Client: What surface does this nanobody cover? The target is an ANTAR domain-containing protein from Sphingomonadaceae, and both chains are numbered sequentially, without an antibody scheme.

Target: MNPDDDDRSMRRRELLDSLKITRTIFARAGDVARATKLELGIQMLLDQRVSDRMLDLLAQSAAIAARDAAELVPAERH

Starting nanobody: EVQLVESGGGLVQPGGSLTLSCAASGSSISGYIMAWYRQAPGKKRELVAEIISGGRTDYMDSVKGRFTISRDNAKNSVYLQMNSLRAEDTAVYYCAAGGIDGYGYTLFHWGQGTLVTVSS

Predicted structure:
């Protein structure tokens, strides 16, 4: 068993969840361009077709996208 | 937006050679991670070879020593030289690009694929 594979699987799941939430925020705000970029990343993660290097790029981008999306929803009612 | 078009696929005998080309348009590939993937019928698409902007390459084990990925940024193109071809190399081959736009968002681009058939 490889602990790095287990950790990588958890990071991929967390990344996927973040991308879906962020994509939805941009789509509802009418930002089709950002929503489309995030949807492509979601589909690549679901197909497991990204290399480790591409996964690192996607993780960096997901963090930026989440911060940008948070500025569109300044008050969450939960 | 980068568009990728593969070419060079075809029918080849075992032991033969083939060069695949991937022509990019719309933007320069010079900052992109470029890769070749393949998908055989009934199998998952798999990473075959990858080349980063600095030129470092990585290969799947079964093609090491037989396949070579290269890039020519001046021609905005990526190549896969395939030597010592085997029946198990039969697949649709896809060119892919991964990069970052000016705002930090990941860009992924895929070609439509080119068929390579290695007849036994």
């Amino acid at each position: 068993m490889n602990p790095d594979d287990d950790d990588r699987s958890m990071r991929r799941r967390e990344l996927l969840d973040s991308l879906k939430i962020t994509r939805t925020i941009f789509a509802r705000a009418g930002d089709v361009a950002r929503a489309t970029k995030l949807e492509l990343g979601i589909q690549m993660l679901l197909d497991q077709r990204v290399s480790d290097r591409m996964l690192d790029l996607l993780a960096q981008s997901a963090a930026i996208a989440a911060r940008d999306a948070a500025e569109l929803v300044p008050a969450e009612r939960h | 937006e980068v568009q990728l078009v593969e070419s060079g696929g075809g029918l080849v005998q075992p032991g033969g050679s083939l060069t695949l080309s991937c022509a990019a348009s719309g933007s320069s590939i010079s900052g992109y991670i470029m890769a070749w993937y393949r998908q055989a019928p009934g199998k998952k698409r798999e990473l075959v070879a990858e080349i980063i902007s600095g030129g470092r390459t990585d290969y799947m084990d079964s093609v090491k020593g037989r396949f070579t990925i290269s890039r020519d940024n001046a021609k905005n193109s990526v190549y896969l030289q395939m030597n010592s071809l085997r029946a198990e190399d039969t697949a649709v081959y896809y060119c892919a690009a991964g990069g970052i736009d000016g705002y930090g968002y990941t860009l992924f681009h895929w070609g439509q694929g080119t068929l390579v058939t290695v007849s036994s």

Consultant: It covers a mostly helical surface, where the target's nonpolar M44, M54, L57 and L58 lie alongside its charged R34, K37, R53 and D68. All structures and effects on binding here are computed, and none has been tested experimentally. Each step is compared with the template, meaning the best design so far.

Client: What happens in CDR3 with T to E at position 106 and F to M at position 108?

Consultant: Predicted binding is greatly reduced. In the template, T106 hydrogen-bonds to target S61 and the L57 backbone, while the binder's F108 rests against target L40, G41, M44, M54 and L58. The variant has no reliable pose. Burying a charge and losing a ring could both hurt, but their effects cannot be separated.

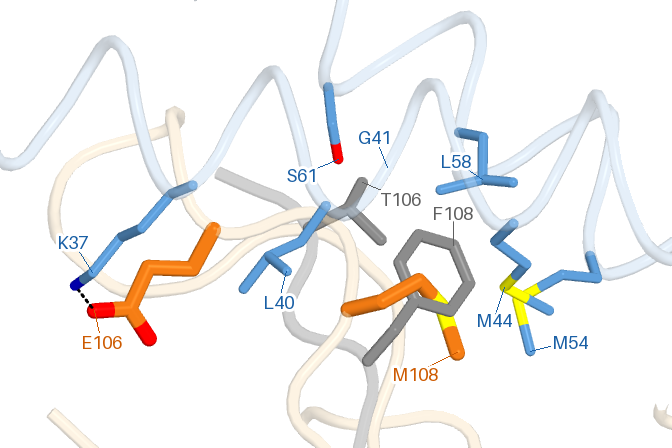
T to E at position 106 and F to M at position 108, with old side chains gray, new ones orange and target residues, including M44, L58 and S61, blue. Throughout, dashed lines are the polar contacts of just the one model drawn; the text follows the consensus of the predictions, so the two can differ.

Client: And G to H at position 104?

Consultant: That is predicted to be harmful. This CDR3 glycine's backbone hydrogen-bonds to target S61. The histidine variant cannot be placed confidently, perhaps because the loop has little room for a side chain.

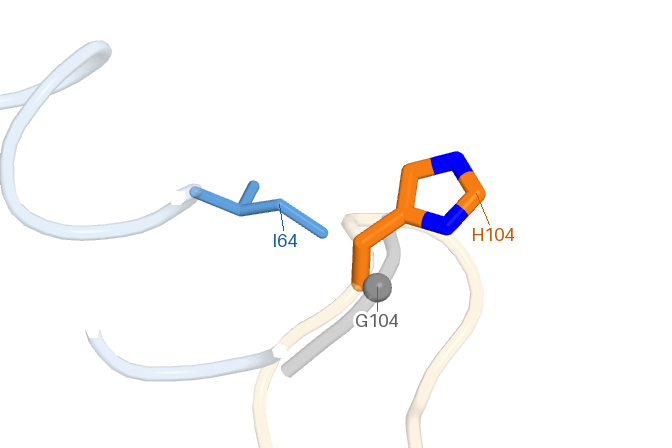
G to H at position 104, with target I64.

Client: Next door, what about Y to W at position 105?

Consultant: The variant is predicted to bind more weakly. The tyrosine lies against target R34, K37 and A65 and hydrogen-bonds to D68. Tryptophan is bulkier and lacks the hydroxyl, which may explain why no dependable pose emerges.

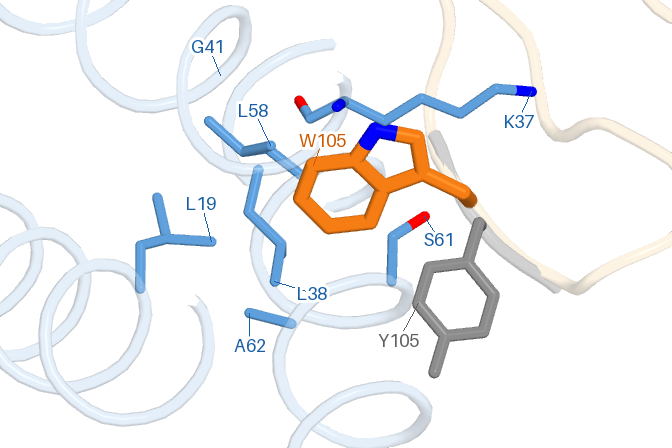
Y to W at position 105, with target K37, L38 and S61.

Client: In CDR2, how about I to S at position 52 with R to L at position 56?

Consultant: Predicted binding is improved, and both changes enter the template. Serine touches target R53, as isoleucine does, while leucine only grazes R53 and removes a positive charge beside it. Either a smaller polar neighbor or less repulsion might suit that arginine; this step alone cannot say which.

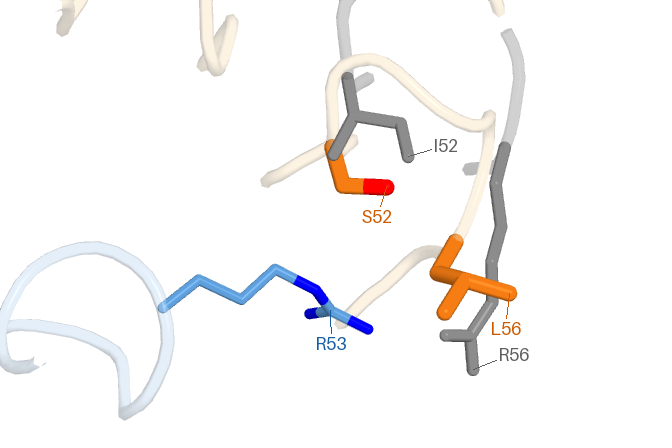
I to S at position 52 and R to L at position 56, with target R53.

Client: What does I to V at position 33 do in CDR1?

Consultant: It is predicted to impair binding. Isoleucine reaches target R53, M54 and L57, whereas valine just brushes L57. The shorter side chain probably leaves this patch less well covered.

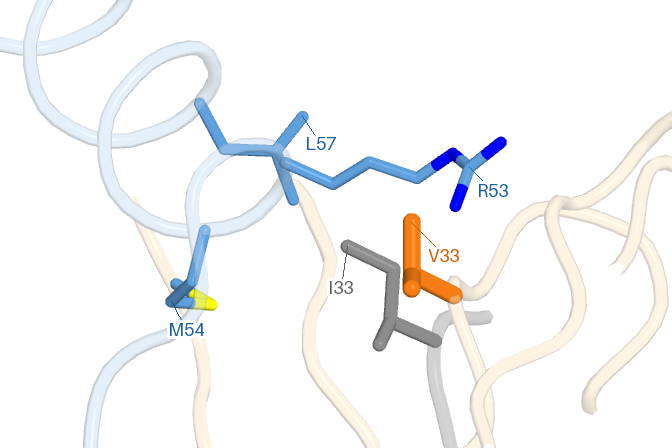
I to V at position 33, with target R53, M54 and L57.

Client: And Y to E at position 105?

Consultant: Predicted binding drops sharply. The template's ring fits against target R34, K37, L38 and A65, and glutamate yields no trustworthy pose. Nearby positive charges apparently cannot make an acid a substitute for that ring, and target D68 may repel it.

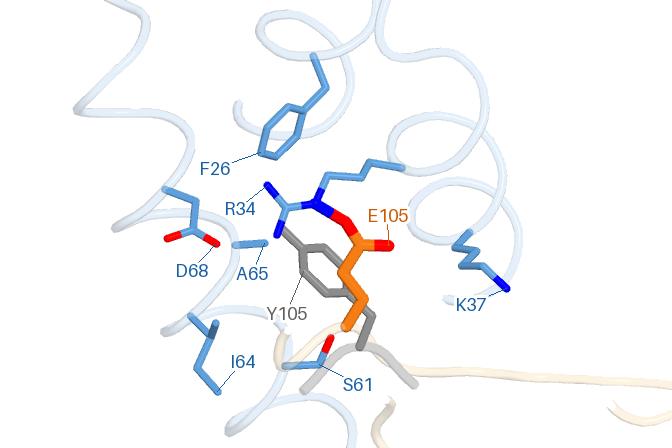
Y to E at position 105, with target R34, K37 and D68.

Client: What about G to A at position 99, in CDR3?

Consultant: The change is predicted to be harmful. Both residues hardly touch target L57, so the contacts do not explain the loss.

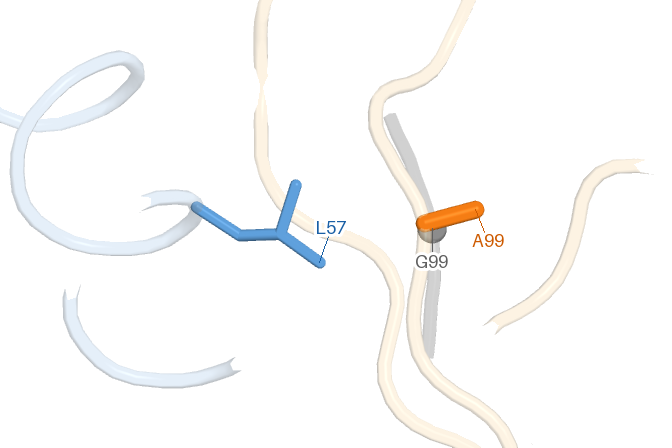
G to A at position 99, with target L57.

Client: Suppose I to D at position 33 comes with I to M at position 100?

Consultant: Together they are predicted to impair binding. Aspartate keeps contact with target R53 but loses M54 and L57, while methionine in CDR3 extends from target L57 to Q60 and S61. Lost nonpolar packing would fit the valine result, though neither change is isolated.

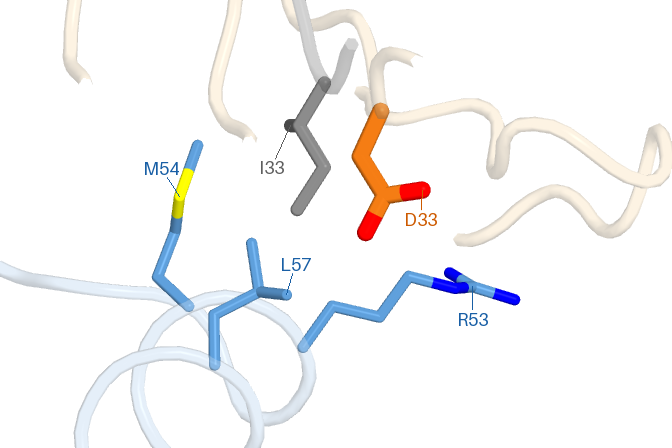
I to D at position 33, with target R53, M54 and L57.

Client: What about L to R at position 56, restoring the starting residue?

Consultant: This variant is predicted to bind more tightly and becomes the template. The contacts do not explain why: a like charge returns beside target R53, and binder I33 loses contact with target M54. Only S52 now differs from the start, so the serine accounts for the predicted gain so far.

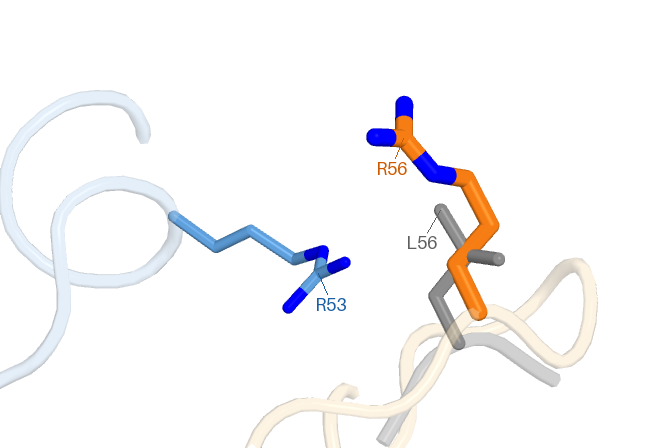
L to R at position 56, with target R53.

Client: How does Y to D at position 105 fare?

Consultant: It is predicted to be very harmful. As with glutamate, no convincing pose is found. A short acid probably cannot reproduce tyrosine's packing along target R34, K37 and L38, or its hydrogen bond to D68.

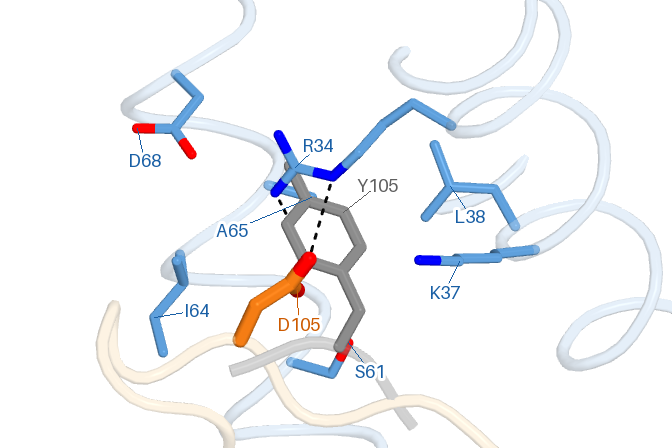
Y to D at position 105, with target R34, K37, L38 and D68.

Client: And Y to D at position 103?

Consultant: Predicted binding is essentially unchanged, and the template keeps tyrosine. Either residue only skims target I64, suggesting that this CDR3 side chain contributes little.

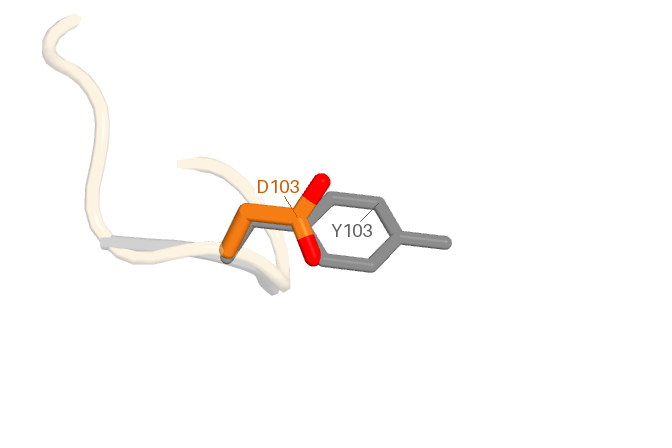
Y to D at position 103, with no target residue near enough to draw.

Client: What comes of F to Y at position 108?

Consultant: Predicted binding is reduced. The ring keeps target M44 and M54 but loses G41 and L58. Meanwhile, binder T106 gains a hydrogen bond to target S61 and loses packing against L57. The added hydroxyl seems poorly suited to the ring's nonpolar surroundings.

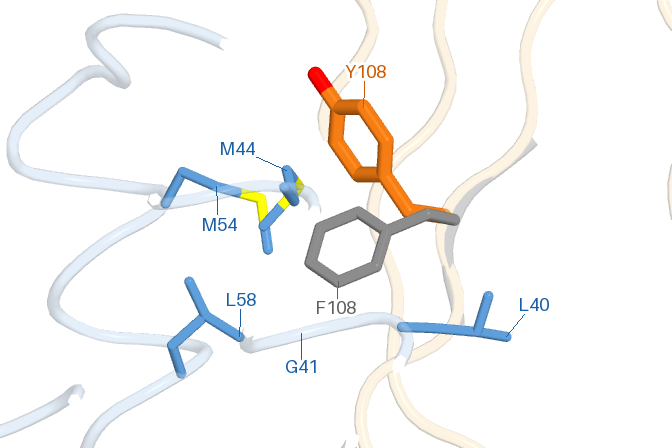
F to Y at position 108, with target G41, M44, M54 and L58.

Client: How about G to W at position 99?

Consultant: That variant is predicted to bind far more weakly. Tryptophan, like glycine, scarcely meets target L57, but contacts shift elsewhere. Binder I33 and Y105 gain some, while framework residues Y37 and W110 lose their packing on target Q48. The bulk may alter how the nanobody sits.

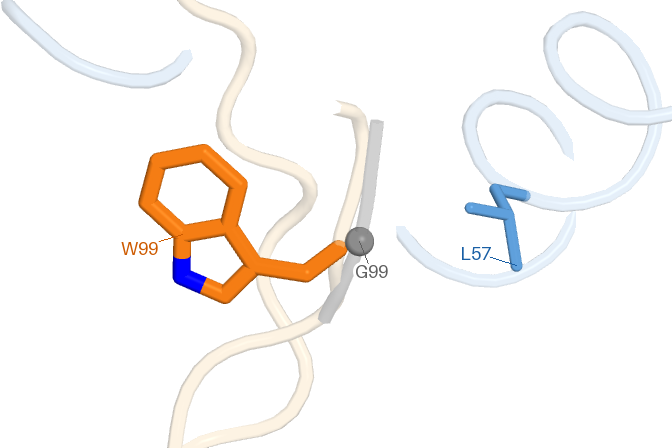
G to W at position 99, with target L57.

Client: And E to N at position 50, together with I to N at position 100?

Consultant: The pair is predicted to impair binding severely. In the template, E50 in CDR2 hydrogen-bonds to target S51 and forms a salt bridge with R53, while binder I100 covers target L57. The variant's placement is uncertain. Losing the charge, the nonpolar contact or both could be responsible.

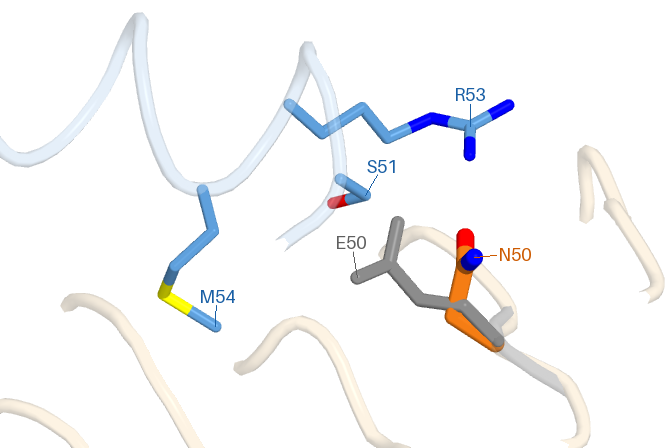
E to N at position 50, overlaid on the template's pose, with target S51, R53 and M54.

Client: What does T to A at position 106 do?

Consultant: It is predicted to be helpful, and alanine joins the template. It keeps the backbone hydrogen bond to target S61 and contact with L57, giving up packing on L58 and S61. Binder I33 gains target M54 and L57, and binder E50 packs against target R53, although binder G104 loses its hydrogen bond to target S61. A smaller side chain may let the other loops settle closer.

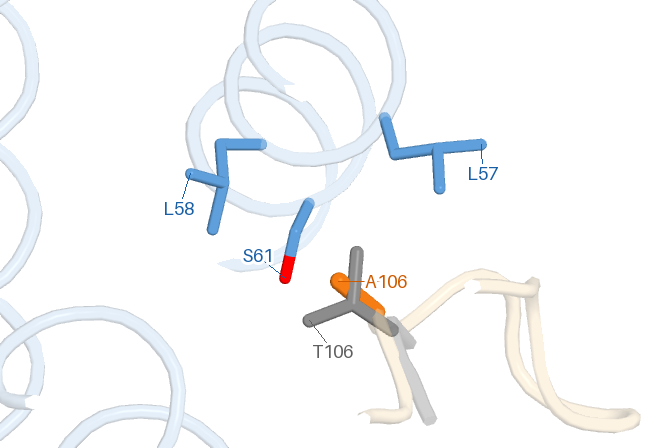
T to A at position 106, with target L57, L58 and S61.

Client: What about E to T at position 50 plus Y to I at position 105?

Consultant: Predicted binding is much reduced, with no reliable pose. Threonine cannot form the salt bridge to target R53, and isoleucine cannot make tyrosine's hydrogen bonds to target R34 and D68. Either loss might matter.

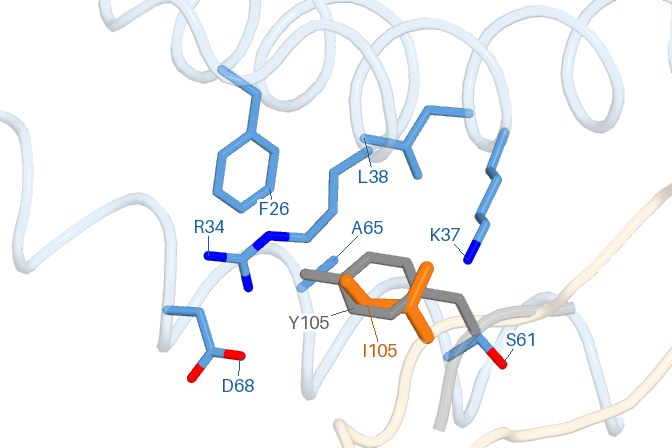
Y to I at position 105, with target R34, K37, L38 and D68.

Client: And Y to F at position 105, on its own?

Consultant: It is predicted to be strongly harmful. Phenylalanine still lies against target R34, K37, L38 and A65, but loses I64 and the hydrogen bonds to R34 and D68, and some contacts rearrange elsewhere. Only the hydroxyl is removed, so its bonding probably matters greatly.

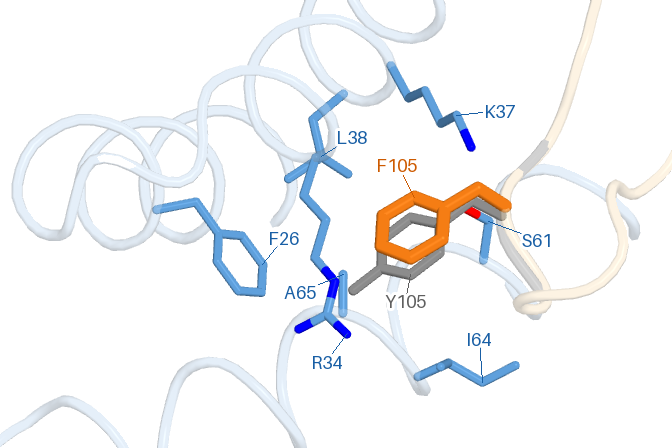
Y to F at position 105, with target R34, K37, L38 and A65.

Client: How does Y to D at position 103 fare now that the template has A106?

Consultant: It is predicted to be harmless, with no clear gain, so tyrosine stays. Aspartate replaces glancing contacts with target K37 and I64 by a salt bridge to K37. That attraction may only offset the cost of displacing water from the charges.

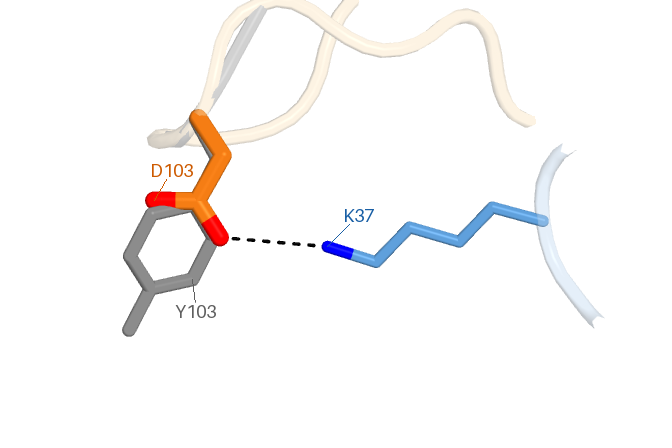
Y to D at position 103, with target K37.

Client: And G to D at position 99?

Consultant: The variant is predicted to bind more weakly. Contact with target L57 stays marginal, though binder K44 gains contacts with target L46 and D47. These do not explain the loss. Since alanine and tryptophan also fare worse, the loop may need glycine's small size or flexibility.

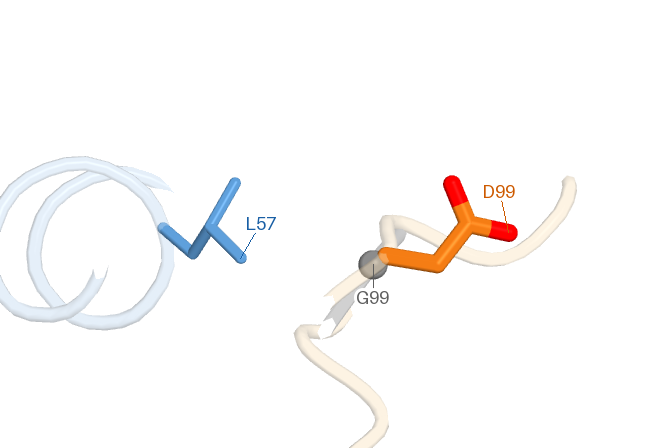
G to D at position 99, with target L57.

Client: Which design ranks highest overall?

Consultant: The one carrying I to S at position 52 and T to A at position 106, which is predicted to bind far more tightly than the start.

Its sequence: EVQLVESGGGLVQPGGSLTLSCAASGSSISGYIMAWYRQAPGKKRELVAEISSGGRTDYMDSVKGRFTISRDNAKNSVYLQMNSLRAEDTAVYYCAAGGIDGYGYALFHWGQGTLVTVSS

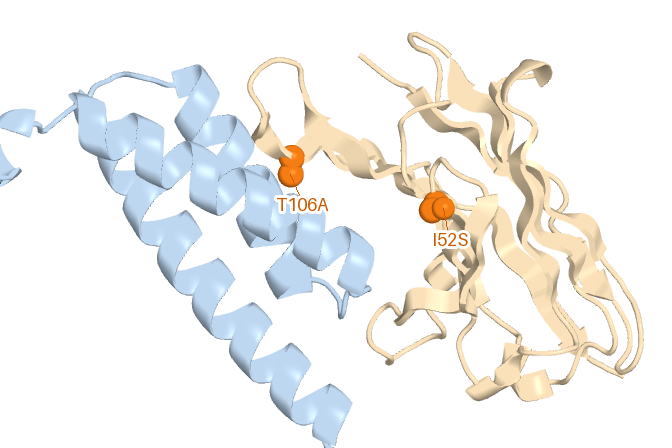
The whole final complex, with the target pale blue, the binder pale orange and side chains differing from the start as orange spheres.

Client: So what does this target want from a binder?

Consultant: The predictions favor aromatic anchors in CDR3. Position 105 wants tyrosine, with its ring against target K37, L38 and A65 and hydrogen bonds to R34 and D68. Position 108 wants phenylalanine against target G41, M44, M54 and L58. The hydroxyl favored on one ring is thus disfavored on the other.

Around target L57, they favor isoleucine at binder position 33 and a small alanine at 106, whose backbone bonds to target S61. Beside target R53, they favor serine at binder position 52. The best design also keeps E50 and D58 paired with target R53, D101 with target K37, and I100 against target L57, though no step isolates their contributions.

The predictions argue against replacing the binder's G99 or G104, shortening I33, or exchanging Y105 for an acid or another ring. Charge pairing alone is a poor guide: a new salt bridge from position 103 brings no predicted gain, and arginine outranks leucine at 56 despite the like charge nearby.